# Side-chain swaps in a minibinder against organic hydroperoxide resistance protein

Target, organic hydroperoxide resistance protein from leotiomyceta: MAKALGGQGDVGKTNPEELFAAGYGACFQSAMNASAISLKIKMPEREEDSVVETTVHLVGDMKKLDMGIRVDMKVKVKGLERNQLEKVVAKAKEVCPYSRATKGNVTTNIEVVHG

Starting binder: SRIDLTITVRQPNNGSPKMEIIVSADDDNADLARDAIESLAESYADAGYDVEKSREDGEWRLRVR

Here is the predicted structure of the unmutated complex.
């Protein structure tokens, strides 16, 4: 439990925002890999050439018990043309369970960063 | 008080432990950002990962491998 959410004083606790970001990023990377196969688009073989950066913004007012999150994601894939990567990302949004779970409730922006 | 804390997780394809976590906050919540990265560093180190904490461009960074 993060201290920002009223943790009980113990340190070394998991951070819910980090866990969400890591889970979403991993899920989205898997969804992109599966989507690329379906679209017959070859994803790069080197792990460092396909990177997802998932940012969770924890925002709100703790005194009013009014906290929320927003998500920004940057997808950085080398060796694909922009239009190919955009197709993979569009399909990944349809199939990724985290994207489906957050739709209509959590402001989410997914940016394709051509590299 | 208002809170605006961001946590960024940078993940290469493959679920590699070569993960990077970036934490920042507005000035009013700088202590929260420092506490978060220190707690994450302890958690990953306790779990057996090699961790390297740094401060770059006004942001805390934790490299996990």
């Amino acid at each position: 439990m993060a201290k920002a959410l009223g943790g009980q004083g113990d340190v070394g606790k998991t951070n819910p925002e980090e866990l969400f970001a890591a889970g979403y990023g991993a899920c989205f990377q898997s969804a992109m890999n599966a989507s690329a196969i379906s679209l017959k688009i070859k994803m790069p073989e080197r792990e460092e050439d396909s990177v997802v950066e998932t940012t969770v913004h924890l925002v709100g007012d703790m005194k009013k018990l009014d906290m929320g999150i927003r998500v920004d994601m940057k997808v950085k894939v080398k060796g694909l043309e922009r239009n190919q990567l955009e197709k993979v990302v569009a399909k990944a949004k349809e199939v990724c369970p985290y994207s489906r779970a957050t739709k209509g409730n959590v402001t989410t922006n997914i940016e394709v960063v051509h590299g | 008080s208002r809170i605006d804390l961001t946590i960024t997780v940078r993940q290469p394809n493959n679920g590699s432990p070569k993960m990077e976590i970036i934490v920042s906050a507005d000035d009013d919540n700088a202590d929260l950002a420092r506490d978060a990265i220190e707690s994450l560093a302890e958690s990953y180190a306790d779990a057996g990962y090699d961790v390297e904490k740094s401060r770059e461009d006004g942001e805390w960074r934790l490299r996990v491998r």

All structures and binding outcomes here were predicted in silico rather than measured, with designs judged by a model's score for the interface.

## D4N + V9L + E42A

The mutant D4->N + V9->L + E42->A scored level with the starting design, which remained the template (the best design so far). On the binder's first strand, L9 packed against target A21 and A22 and kept its backbone hydrogen bond to T54, just as valine had, suggesting room for a larger aliphatic group. Position 4 only grazed the target, and position 42, on the first helix, had no stable contact before or after.

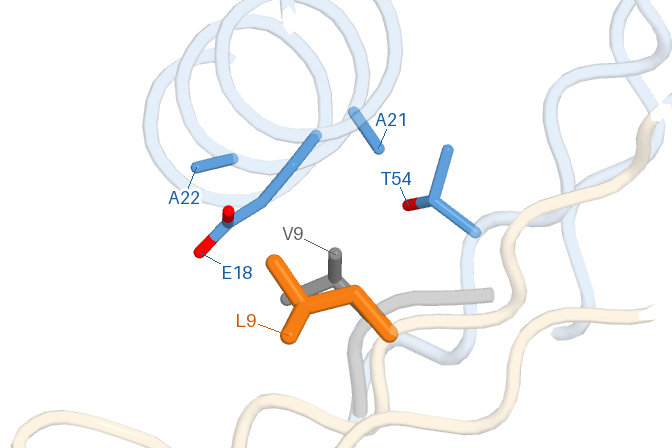
Binder swap V9->L, with the old side chain in gray, the new one in orange and target E18, A21, A22 and T54 in blue. Here and below, any dashes link polar atoms that lie close in one sampled model; only those that persist from model to model count as bonds in the text.

## V9T + L32A + E42R

V9->T + L32->A + E42->R was inferior by the score, and the model could not place it reliably. Of these binder residues, only V9 had held a steady contact. Threonine would bring a hydroxyl to the nonpolar patch at target A21 and A22, but trimming L32 might also have loosened the binder's fold, so the cause stayed open.

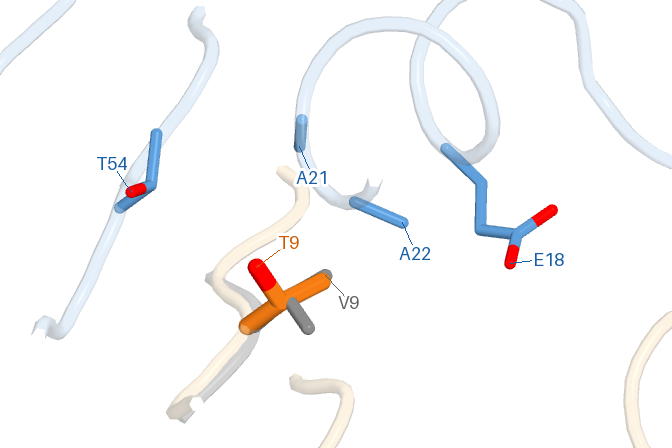
Binder swap V9->T beside target E18, A21, A22 and T54.

## I7T + V9Q + S43Q

The score put I7->T + V9->Q + S43->Q below the template, with no trustworthy binding pose. Binder I7 had lain against target E18 and paired with the backbone of V56, while helix residue S43 had hydrogen bonded to the backbone of target G12. Making both 7 and 9 polar plausibly spoiled the strand's hydrophobic face, though S43->Q could have contributed.

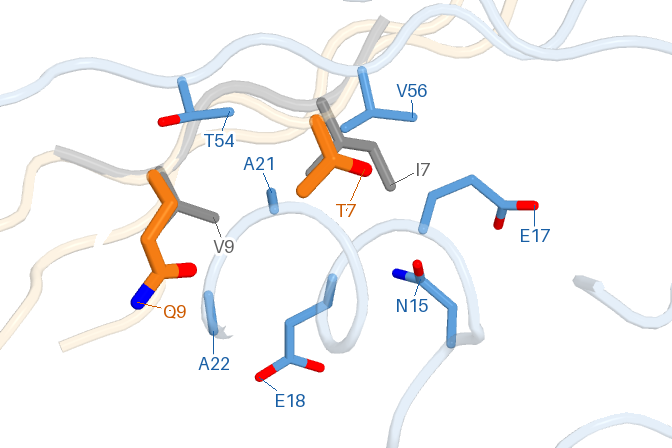
Binder swaps I7->T and V9->Q near target N15, E17, E18, A21, A22, T54 and V56.

## L40Q

On its own, L40->Q gave an inferior score and left the docking uncertain. The leucine, on the binder's first helix, had packed against target N15 and E18. Polar residues still offer carbon surface to pack on, and a flexible amide was probably a poor substitute for leucine there.

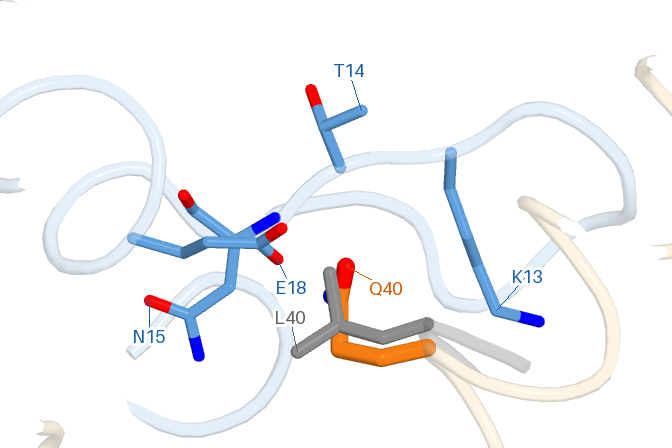
Binder swap L40->Q with target K13, T14, N15 and E18.

## P17G

P17->G proved superior by the score and became the template. Neither residue at this binder loop position made lasting contact with the target, but neighboring S16 gained a hydrogen bond to target E47. Proline restricts the backbone and glycine frees it, so the loop may have settled into a more suitable shape.

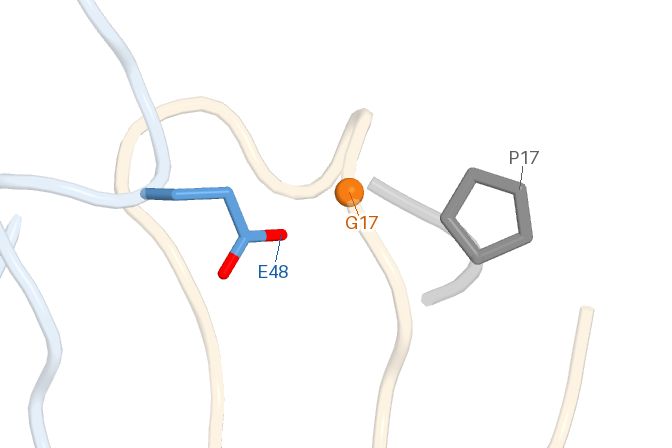
Binder swap P17->G near target E48, with the old binder superimposed on the new pose.

## N14G

With N14->G the score was again superior, and the swap was carried forward. In the same binder loop, asparagine had brushed target Q29 and E47, and glycine brushed only E47. The contacts did not explain the gain. Glycine may have eased the turn following binder N13, whose backbone paired with target E47 and S50.

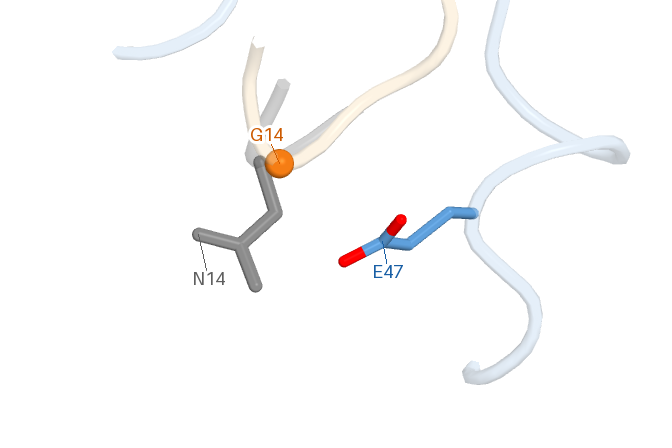
Binder swap N14->G beside target E47.

## R2N

R2->N made no real difference to the score and was not kept. Near the start of the binder's first strand, arginine had been in marginal contact with target G60 and D61, and asparagine only skimmed G60. Binder S1 picked up packing on target K63. Despite the nearby aspartate, the positive charge seemed dispensable.

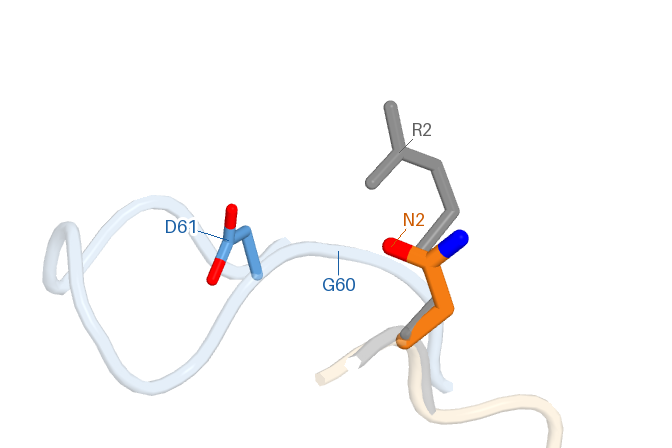
Binder swap R2->N with target G60 and D61.

## D4N

Tested alone, D4->N tied with the template, which stayed unchanged. The aspartate on the binder's first strand had grazed target H57, L58 and V59, and asparagine grazed the last two. Removing a charge with so little contact apparently mattered little.

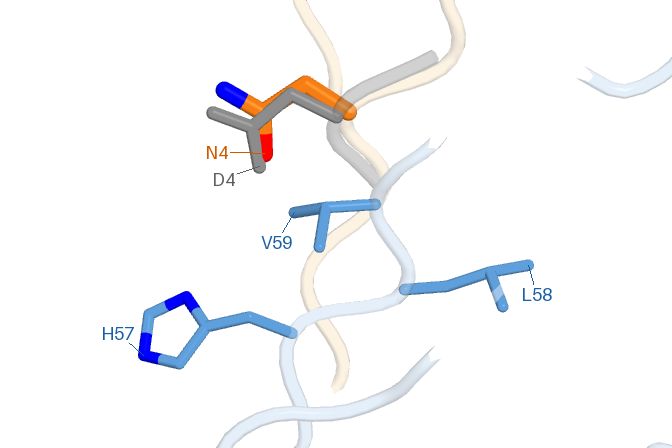
Binder swap D4->N alongside target H57, L58 and V59.

## L40I

The L40->I mutant was superior by the score and took over as the template. Isoleucine packed on target N15 and E18, as leucine had. New hydrogen bonds ran from binder S39 to the backbone of target K13, and from binder S1 to target D61. Branching closer to the backbone may have seated the helix better while preserving the nonpolar character that glutamine lacked.

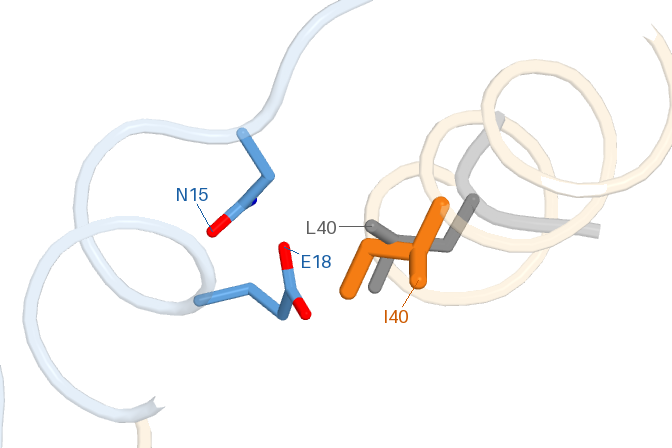
Binder swap L40->I against target N15 and E18.

## Y44F

Y44->F came out inferior by the score. The tyrosine on the binder's helix had both packed on target E18 and hydrogen bonded to it, whereas phenylalanine hardly reached it. Binder S43 gained a bond to the backbone of target K13, and S1 lost its bond to D61. Since the swap removed only a hydroxyl, that group probably held the ring against the glutamate.

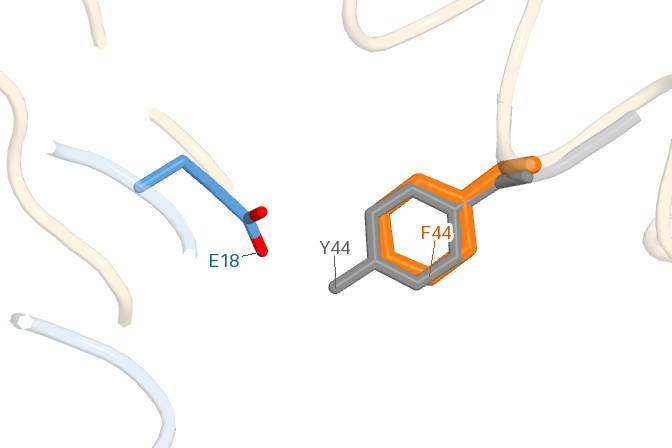
Binder swap Y44->F next to target E18.

## T6I + G14K + G17Y

By the score, T6->I + G14->K + G17->Y was far inferior. Binder I6 still packed on target H57, K14 only skimmed E47, and Y17 found no stable partner. Binder P12 lost its packing on target E48. Replacing both helpful loop glycines was a likely cause, although the strand swap at 6 could not be cleared.

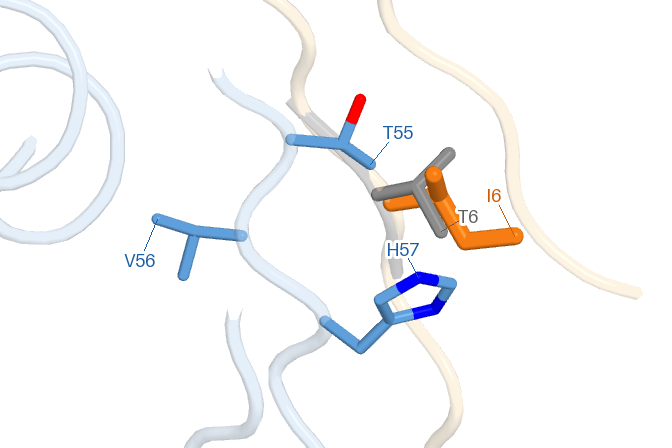
Binder swap T6->I with target T55, V56 and H57.

## R2H

The score was essentially unmoved by R2->H, so the template stood. Arginine had rested on target G60 in this template, and histidine hydrogen bonded to its backbone. Binder S1 gained backbone pairing with target M62, while I3 stopped packing on that methionine. This end of the strand seemed able to trade contacts without any net benefit.

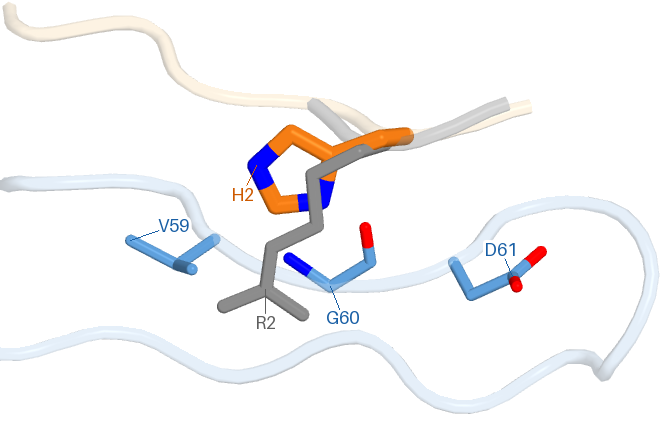
Binder swap R2->H near target V59, G60 and D61.

## I7R + P12Y + Y44N

I7->R + P12->Y + Y44->N scored as far inferior, and no reliable complex emerged. Binder I7 had packed on target E17 and E18, P12 on E47 and E48, and Y44 on E18. Arginine might look suited to those glutamates, but the mutant gave up both the isoleucine and the tyrosine around E18 while adding bulk at 12. No single swap could be blamed.

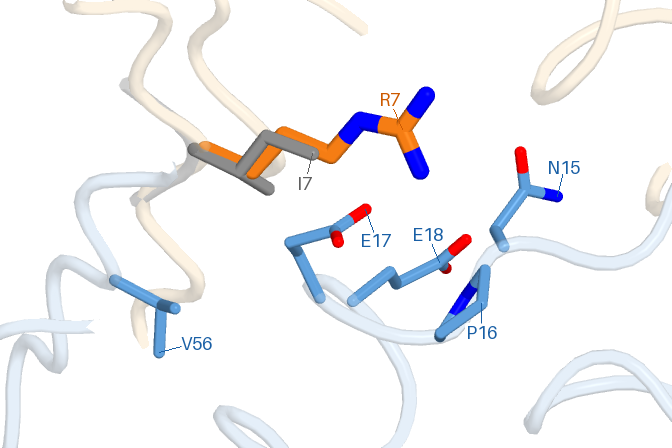
Binder swap I7->R among target N15, P16, E17, E18 and V56.

## E42D

E42->D left the score about where it was and was not adopted. The glutamate on the binder's helix had only a glancing contact with target K13, and the shorter aspartate had nothing steady. Any attraction to that lysine apparently counted for little.

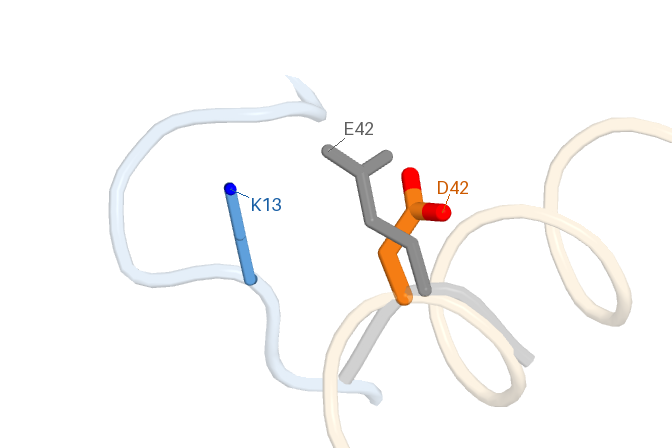
Binder swap E42->D near target K13.

## P12A

P12->A was on a par with the template, so proline stayed. At the end of the binder's first strand, it had packed on target E47 and E48, while alanine lightly touched those residues plus Q29, S50 and V51. Binder Q11 also lost its packing on target G25. The ring's snug fit seemed optional.

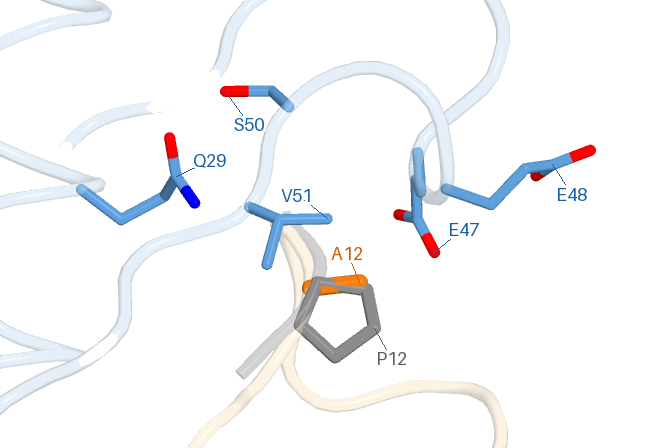
Binder swap P12->A with target Q29, E47, E48, S50 and V51.

## S1V + T8L + S16A

A far inferior score followed S1->V + T8->L + S16->A, along with an unresolved pose. Each swap removed a hydroxyl from the binder. S1 had hydrogen bonded to target D61 and packed on K63, T8 had both bonded to and packed on T55, and S16 had sat loosely by E47. Losing the threonine pairing in mid-strand was a plausible cause, but it was never tested alone.

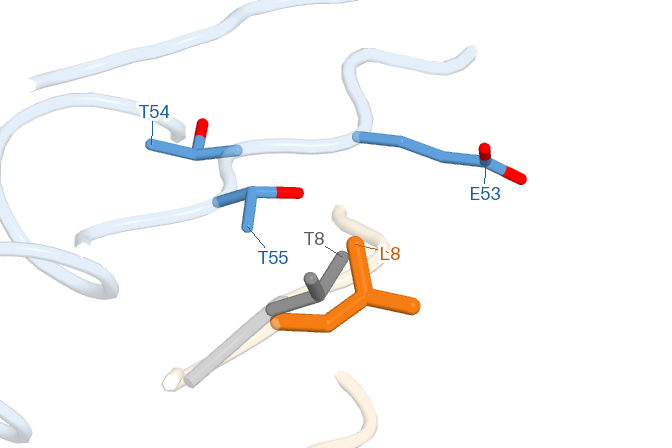
Binder swap T8->L opposite target E53, T54 and T55.

## I7Y

I7->Y was neither superior nor inferior by the score, and isoleucine was retained. Tyrosine kept the packing on target E17 and E18 and the backbone bond to V56. Binder S43 gained a bond to the backbone of target K13, but binder L5, T8 and P12 lost packing on target L58, T55 and E48, respectively. The ring appeared to fit at some cost along the strand.

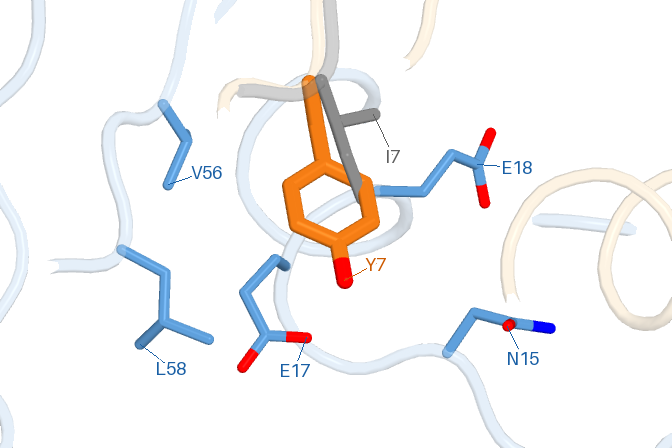
Binder swap I7->Y with target N15, E17, E18, V56 and L58.

## I40Y

Against the template, I40->Y was inferior by the score. Tyrosine still packed on target N15 and E18 and added a hydrogen bond to E17, while binder S39 and S43 bonded to N15. However, the binder lost its contacts from S1 to target D61, T6 to H57 and P12 to E48. The large ring may have favored the helix at the strand's expense, so extra hydrogen bonds did not mean better predicted binding.

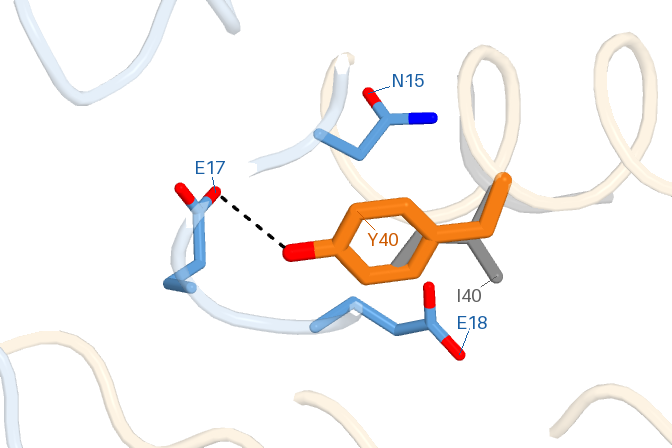
Binder swap I40->Y beside target N15, E17 and E18.

## R2N + T6S + K18R

R2->N + T6->S + K18->R earned a superior score, and all three swaps entered the template. Binder S6 hydrogen bonded to target H57, where threonine had only packed. In the binder's loop, R18 made a backbone hydrogen bond with target E48, which lysine had merely grazed, and S16 and G17 gained backbone bonds with E47. N2 made only faint contact, and the binder lost the bond from S1 to target D61 and the salt bridge from R10 to E53. R2->N had been neutral on an earlier template, which pointed toward the other two swaps without separating them.

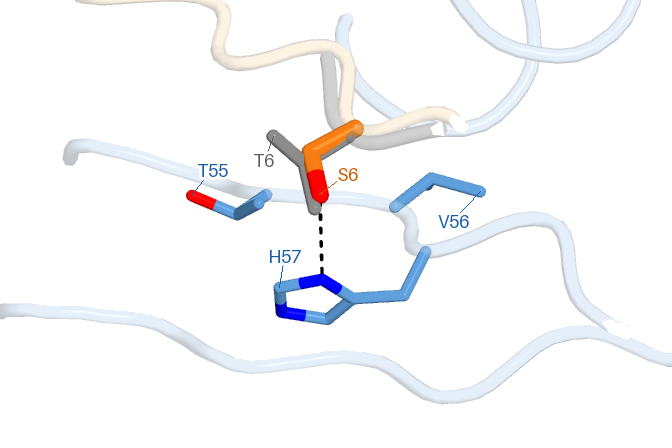
Binder swap T6->S across from target T55, V56 and H57.

## The final design

That last mutant was the best overall, far superior to the start by the score and with a confidently predicted interface. It carried R2->N + T6->S + N14->G + P17->G + K18->R + L40->I.

Final binder: SNIDLSITVRQPNGGSGRMEIIVSADDDNADLARDAIESIAESYADAGYDVEKSREDGEWRLRVR

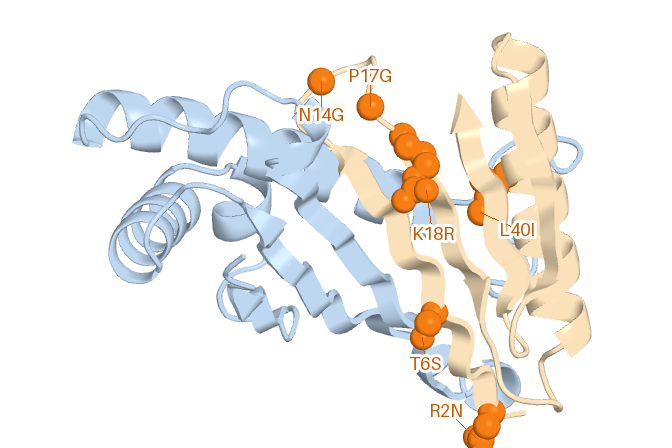
The final complex, with the target in pale blue, the binder in pale orange and side chains that differ from the start as orange spheres.

## What this target wants from a binder

The predictions favored a binder strand running alongside the target's own, with the backbones of binder I3, L5, I7, V9 and Q11 paired to target G60, L58, V56, T54 and V52. Nonpolar side chains suited 3 and 5, against target L58, M62 and M67, and also 7 and 9, against the helix bearing E18, A21 and A22. Tyrosine at 7 and leucine at 9 were tolerated, whereas threonine, glutamine or arginine at those sites appeared only in inferior combinations. On the strand's other face, the best design used small hydroxyl residues at 6 and 8 for target H57 and T55, and R10 for a salt bridge to E48.

In the binder's loop, the predictions favored glycine at 14 and 17, with N13 bonding to target N33, E47 and S50, and residues 16 to 18 bonding to E47 and E48. On the binder's helix, they favored a compact hydrophobic residue at 40, best of all isoleucine, and tyrosine at 44 to hydrogen bond with target E18.

The swaps predicted to be worth avoiding were glutamine or tyrosine at 40, loss of the hydroxyl at 44 and, less certainly, large side chains in place of the loop glycines. The single swaps tried at binder positions 2, 4, 12 and 42 made little difference to predicted binding.